Scientist: The target is a bacterial toxin with this sequence: MAKVIFRQEAINDLNDIWTYTYEKWSEKQADTYYATIKITCSGIGENPTIGKEYHGINRKLLGLTSGKHIIFYQQISNERIEIVRILHERMDLENQITY

The starting design is a 90-residue minibinder: NEEENKKFMKGVKDKVVHLAFLIDMYVSQNDWSEEEWEFIQKNFAGLLDKLEEVKDNPKLYAEVKKLLERLQKKVDKLKKVYEKVLAEAQ

Folding the sequences together gives this model.
Amino acid sequence: MAKVIFRQEAINDLNDIWTYTYEKWSEKQADTYYATIKITCSGIGENPTIGKEYHGINRKLLGLTSGKHIIFYQQISNERIEIVRILHERMDLENQITY
Amino acid sequence: NEEENKKFMKGVKDKVVHLAFLIDMYVSQNDWSEEEWEFIQKNFAGLLDKLEEVKDNPKLYAEVKKLLERLQKKVDKLKKVYEKVLAEAQ
Repeated sequence: MAKVIFRQEAINDLNDIWTYTYEKWSEKQADTYYATIKITCSGIGENPTIGKEYHGINRKLLGLTSGKHIIFYQQISNERIEIVRILHERMDLENQITY
Repeated sequence: NEEENKKFMKGVKDKVVHLAFLIDMYVSQNDWSEEEWEFIQKNFAGLLDKLEEVKDNPKLYAEVKKLLERLQKKVDKLKKVYEKVLAEAQ
């Protein structure tokens, strides 16, 4: 089981997602969506190879869908996974991810 | 005014939910760094500053205080696990 850590950019993405969902729908739906993302991140720690490969962006980059977002991560070591970004599935991914 | 109060509360709630997310992850993984702990402490201190900013607005103060009391319980849980790890390493 790998430890899941968060890059500052991913932390900022989480704030934006909560804020957007809160404003668009409700606080309850924002909290529920946050809980879904948390479960998905924990699942990545349990099985780091679960995500889809995004070699066109970065050869180490994996992505796993959670709702309408893709959780982008890479394995730093045998015991550590870094969440790099959490981006909406319709974003231009090549311009949003800096290695 | 009421718009400003809503904006302020949204900002506080956003930060509270975010810190709670990270604390829950750290506790469930039973593994965090000194840097991660310091990040939690610094941001929680920032929220306490937000509470002081609204001390003259009783309704807003009460709402923020309630959120921070719940977050404090999570911070305390993380601290207890950290202190236990330090004690066992000695």

Where do they meet?

Colleague: The binder's first helix lies across target helix residues, including I11, L14, W18, Y34 and K38, and reaches a target strand carrying K3, V4 and F6. All structures and outcomes here are computed predictions, plausible but untested by experiment.

Scientist: Call the best design so far the template. What does F21V do to it? The binder's F21, in the first helix, rests against target F6, L14, Y34, I37 and K38.

Colleague: Predicted affinity falls, and the binder has no reliable placement. Valine is hydrophobic too, but probably too short to fill the space the ring occupies.

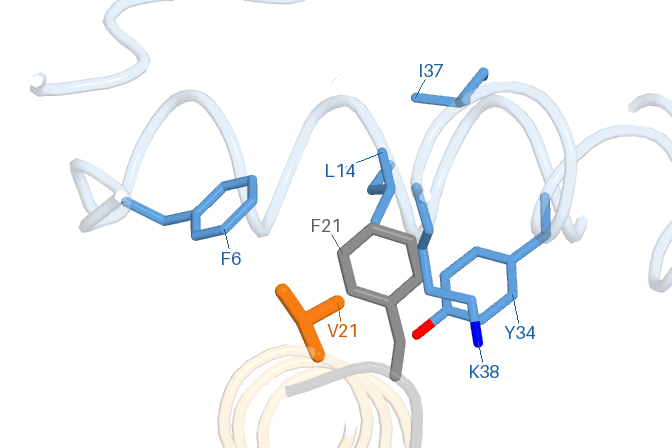
Binder F21V beside target F6, L14, Y34, I37 and K38, with the old side chain gray, the new one orange and target residues blue. These views use one predicted model apiece and draw its polar contacts as dashes; only those that persist from model to model count as bonds in the text.

Scientist: What about K13D with Q29V? Binder K13 touches target W18, while binder Q29 meets target K3 and V4 and hydrogen-bonds to the latter's backbone.

Colleague: The pair is predicted to weaken binding greatly, leaving the pose uncertain. Valine's side chain cannot make that hydrogen bond, and aspartate may repel nearby target E27. Either could be responsible.

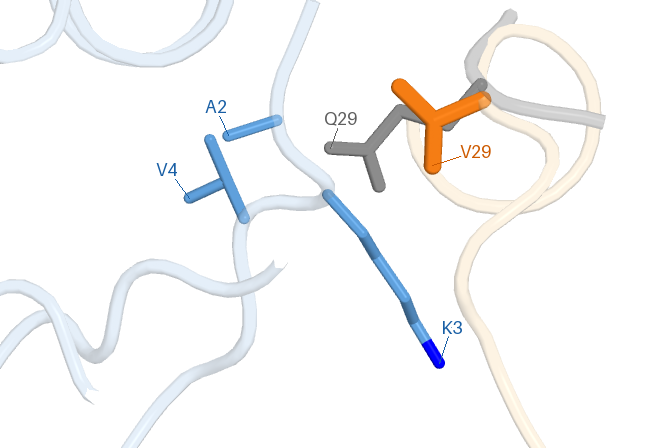
Binder Q29V, overlaid on the template's pose, with target A2, K3 and V4.

Scientist: And K10L with M25R? Binder K10 touches target T19, and binder M25 sits among target V4, F6, K38 and C41.

Colleague: This design is far inferior by the score, with no dependable pose. Arginine plausibly brings unwelcome charge into a largely nonpolar patch beside target K38, though K10L may contribute.

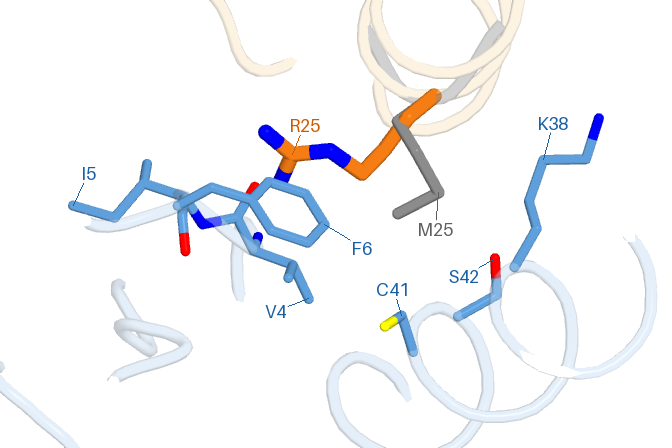
Binder M25R, overlaid on the template's pose, with target V4, F6, K38 and C41.

Scientist: Binder D14 contacts target N15, and binder D24 forms a salt bridge with target K38. How does D14E with D24N fare?

Colleague: Predicted affinity falls sharply, and the binding arrangement is unclear. Asparagine lacks the charge for that bridge, and the longer glutamate may crowd the target. Even conservative replacements can be costly together.

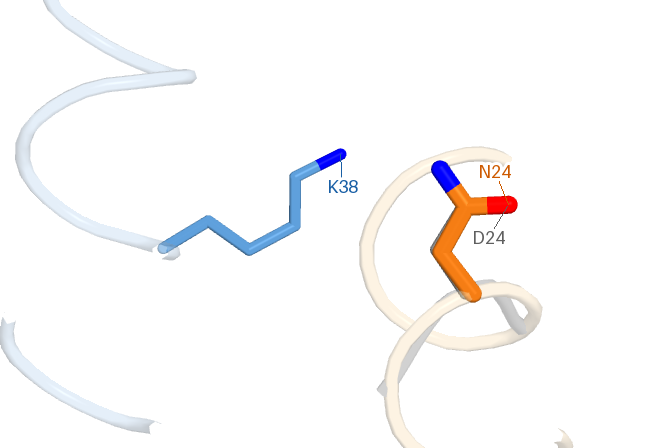
Binder D24N, overlaid on the template's pose, with target K38.

Scientist: What happens with L22G? That first-helix leucine only grazes target F6.

Colleague: The modelled interface deteriorates severely, and no pose is trustworthy. So light a contact hardly explains this. Glycine may instead destabilize the helix or remove packing within the binder.

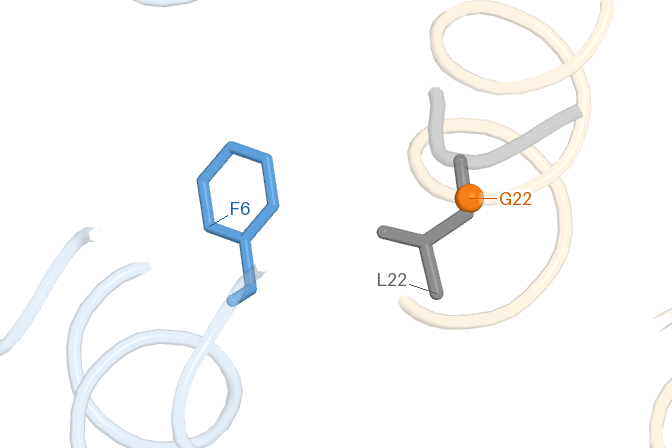
Binder L22G beside target F6.

Scientist: Take V17W with D31Y. Binder V17 lies against target W18 and Y34, and binder D31, in a loop, just brushes target K3.

Colleague: The design is much inferior by the score and cannot be placed with confidence. Tryptophan may be too bulky against two aromatic rings, but its effect cannot be separated from the loop replacement.

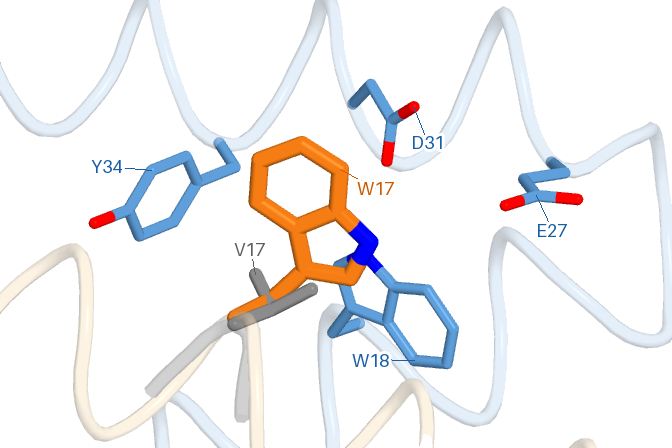
Binder V17W with target W18, E27, D31 and Y34.

Scientist: How about K13I with E36M? Binder K13 leans on target W18, and E36, in the binder's second helix, makes a salt bridge to target K3.

Colleague: Together they are predicted to weaken binding substantially, again without a clear pose. Methionine cannot keep the bridge, and isoleucine removes a positive charge near target E27, so lost electrostatic attraction is a likely cause.

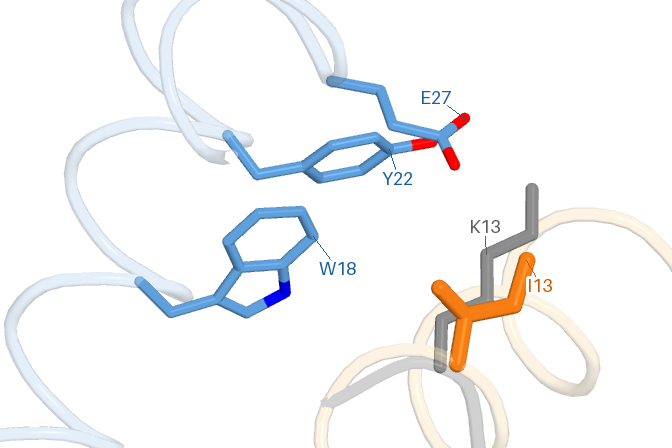
Binder K13I with target W18, Y22 and E27.

Scientist: And D14A with W32V? Binder D14 touches target N15, while the binder's loop residue W32 scarcely reaches target K3.

Colleague: Predicted affinity rises sharply, and this becomes the template. Binder A14 settles against target W18, binder H18 gains a hydrogen bond to target Y34, and binder V32 remains marginal. A small, helix-favoring, nonpolar residue probably suits the target's tryptophan better than aspartate does, although W32V may share the credit.

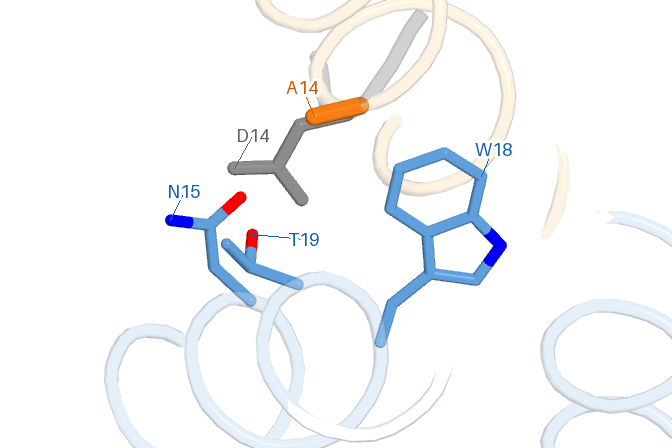
Binder D14A with target N15, W18 and T19.

Scientist: What about V17A with V85Q? Binder V17 contacts target W18 and Y34, and V85, in the binder's third helix, has no lasting target contact.

Colleague: The modelled interface improves, and both replacements join the template. Binder A17 keeps both aromatic partners. Binder K10 gains contact with target T19, and binder L22 with target I11. Binder H18 leaves target I11 and trades its hydrogen bond to target Y34 for packing. Alanine may let the helix sit more comfortably, but neither replacement is seen alone.

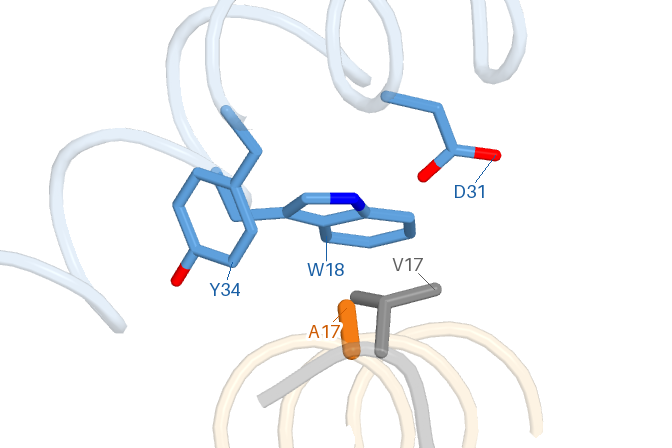
Binder V17A with target W18, D31 and Y34.

Scientist: Binder K10 now touches target T19, Y22 and E23, forming a salt bridge with that glutamate. What does K10R do?

Colleague: Predicted affinity is essentially unchanged, so the template keeps lysine. Arginine loses target T19 but retains Y22 and the bridge, suggesting that either positive side chain serves.

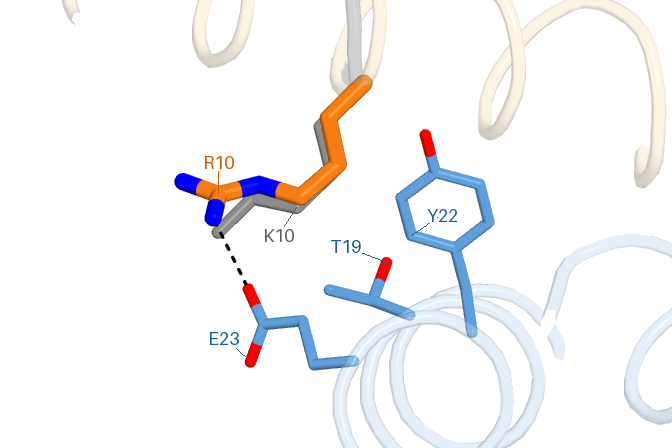
Binder K10R with target T19, Y22 and E23.

Scientist: And D24W, replacing the binder aspartate paired with target K38?

Colleague: It is inferior by the score. Tryptophan touches target K38 and S42, but the salt bridge disappears, as does binder L22's contact with target I11. Added surface apparently does not repay the lost charge pairing.

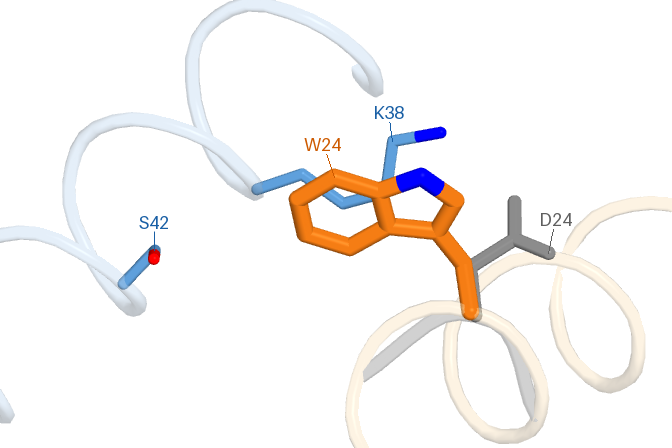
Binder D24W with target K38 and S42.

Scientist: Consider L22F with E36A. Binder L22 now lies against target F6 and I11, and binder E36 still bridges to target K3.

Colleague: The modelled interface deteriorates greatly. Phenylalanine additionally reaches target L14, and binder D31 gains a bridge to target R80. However, the bridge from binder position 36 is gone, and binder M25 loses target F6, among other shifts. The missing charge, crowding by the ring, or both could be to blame.

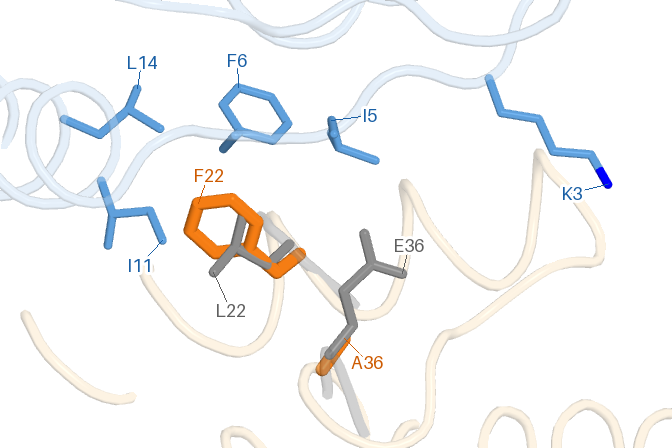
Binder L22F and E36A with target K3, I5, F6, I11 and L14.

Scientist: What of A14I with D31Q? Binder A14 touches target W18, and binder D31 now engages target K3 through packing, a backbone hydrogen bond and a salt bridge.

Colleague: Predicted affinity falls. Isoleucine contacts target W18 and T19, while binder K10 loses the latter. Glutamine keeps the packing and backbone bond but not the bridge. Extra bulk and lost charge are both plausible causes.

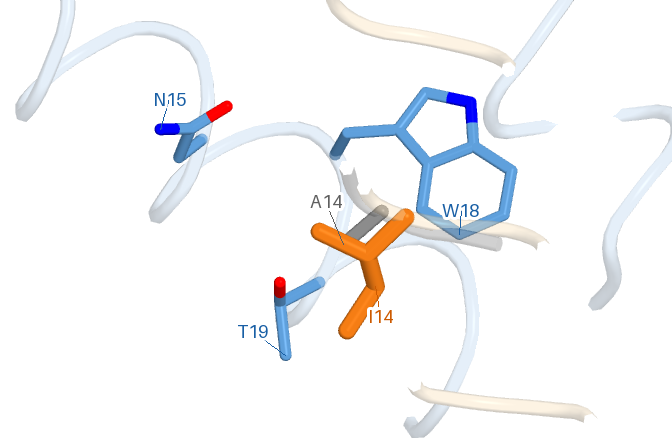
Binder A14I with target N15, W18 and T19.

Scientist: And D31Y alone, at that same binder contact with target K3?

Colleague: It is predicted to weaken binding greatly. The backbone bond and packing survive, but the bridge does not, and binder L22 and F39 both lose target I11. This suggests the loop's negative charge matters, with tyrosine's bulk perhaps adding a penalty.

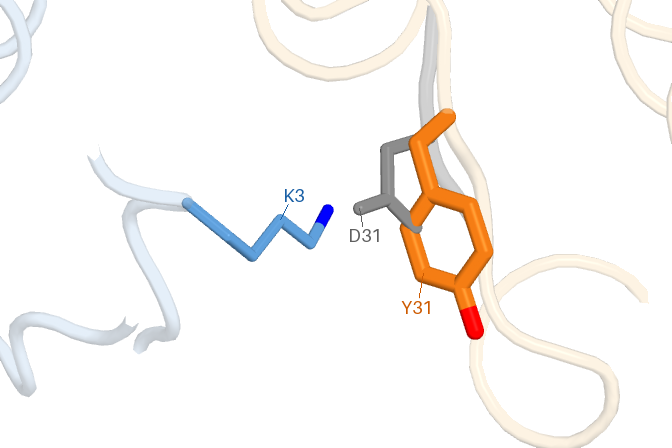
Binder D31Y beside target K3.

Scientist: Binder H18, in the first helix, touches target N15 and Y34 and hydrogen-bonds to that asparagine. How does H18L fare?

Colleague: It is superior by the score and becomes the template. Leucine gives up the hydrogen bond and nestles against target I11 and L14. Extending the hydrophobic patch seems worth more here than the polar contact.

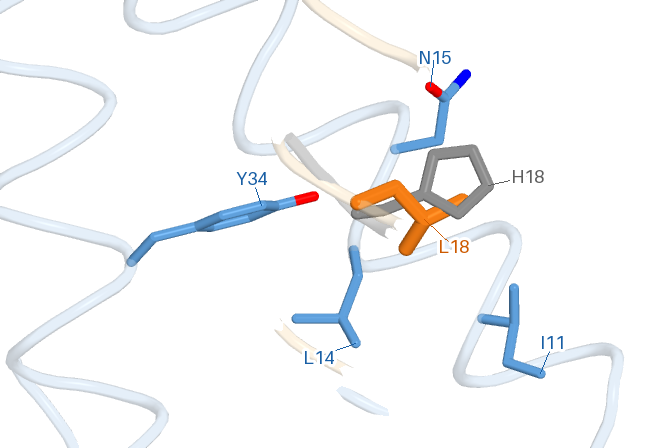
Binder H18L with target I11, L14, N15 and Y34.

Scientist: What about D76N? That aspartate, in the binder's third helix, makes no persistent target contact.

Colleague: The design is about level by the score, and the template stands. Asparagine also stays clear of the target, which probably explains why.

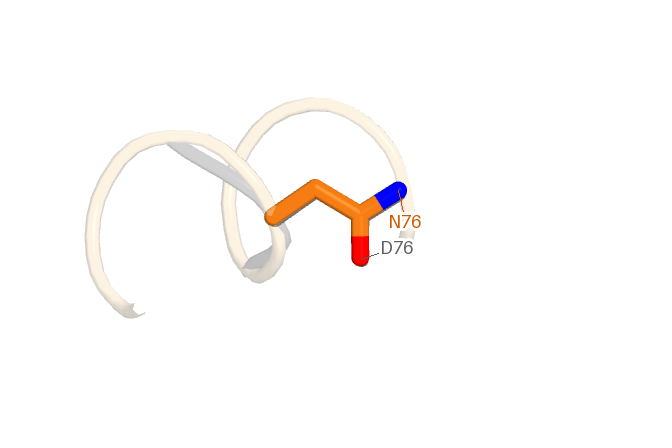
Binder D76N, with no target residue near enough to be drawn.

Scientist: Which design is best overall?

Colleague: The one carrying D14A, V17A, H18L, W32V and V85Q. Its predicted affinity is far above the start's, and its interface is modelled with confidence. Its sequence is: NEEENKKFMKGVKAKVALLAFLIDMYVSQNDVSEEEWEFIQKNFAGLLDKLEEVKDNPKLYAEVKKLLERLQKKVDKLKKVYEKQLAEAQ

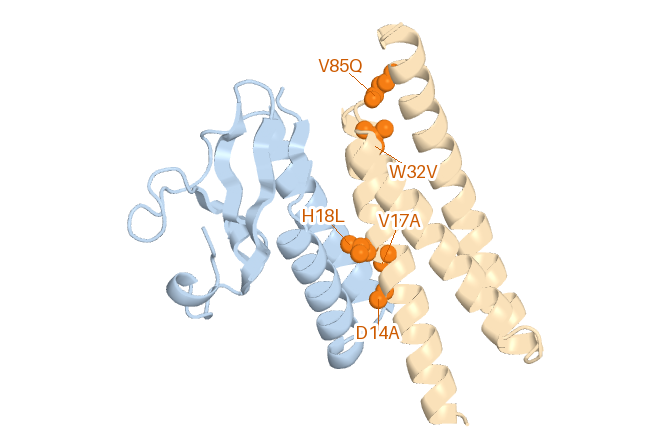
The whole final complex, with the target pale blue, the binder pale orange and side chains that differ from the start as orange spheres.

Scientist: So what does this target want from a binder?

Colleague: The predictions favor a helix with a hydrophobic center: binder L18, F21, L22 and M25 covering the patch around target F6, I11 and L14. Facing target W18, they favor alanine at binder positions 14 and 17, though that evidence comes from paired replacements.

Around this center they favor complementary charges. Positive residues at binder positions 10 and 13 meet target E23 and E27, binder D24 meets target K38, and binder D31 and E36 meet target K3, with the aspartate also reaching target R80. Binder Q29 adds a hydrogen bond to the target strand's backbone.

They argue against shrinking binder F21, putting glycine at 22 or neutralizing those acidic residues and, less certainly, against bulk at 14 or 17 and charge at 25.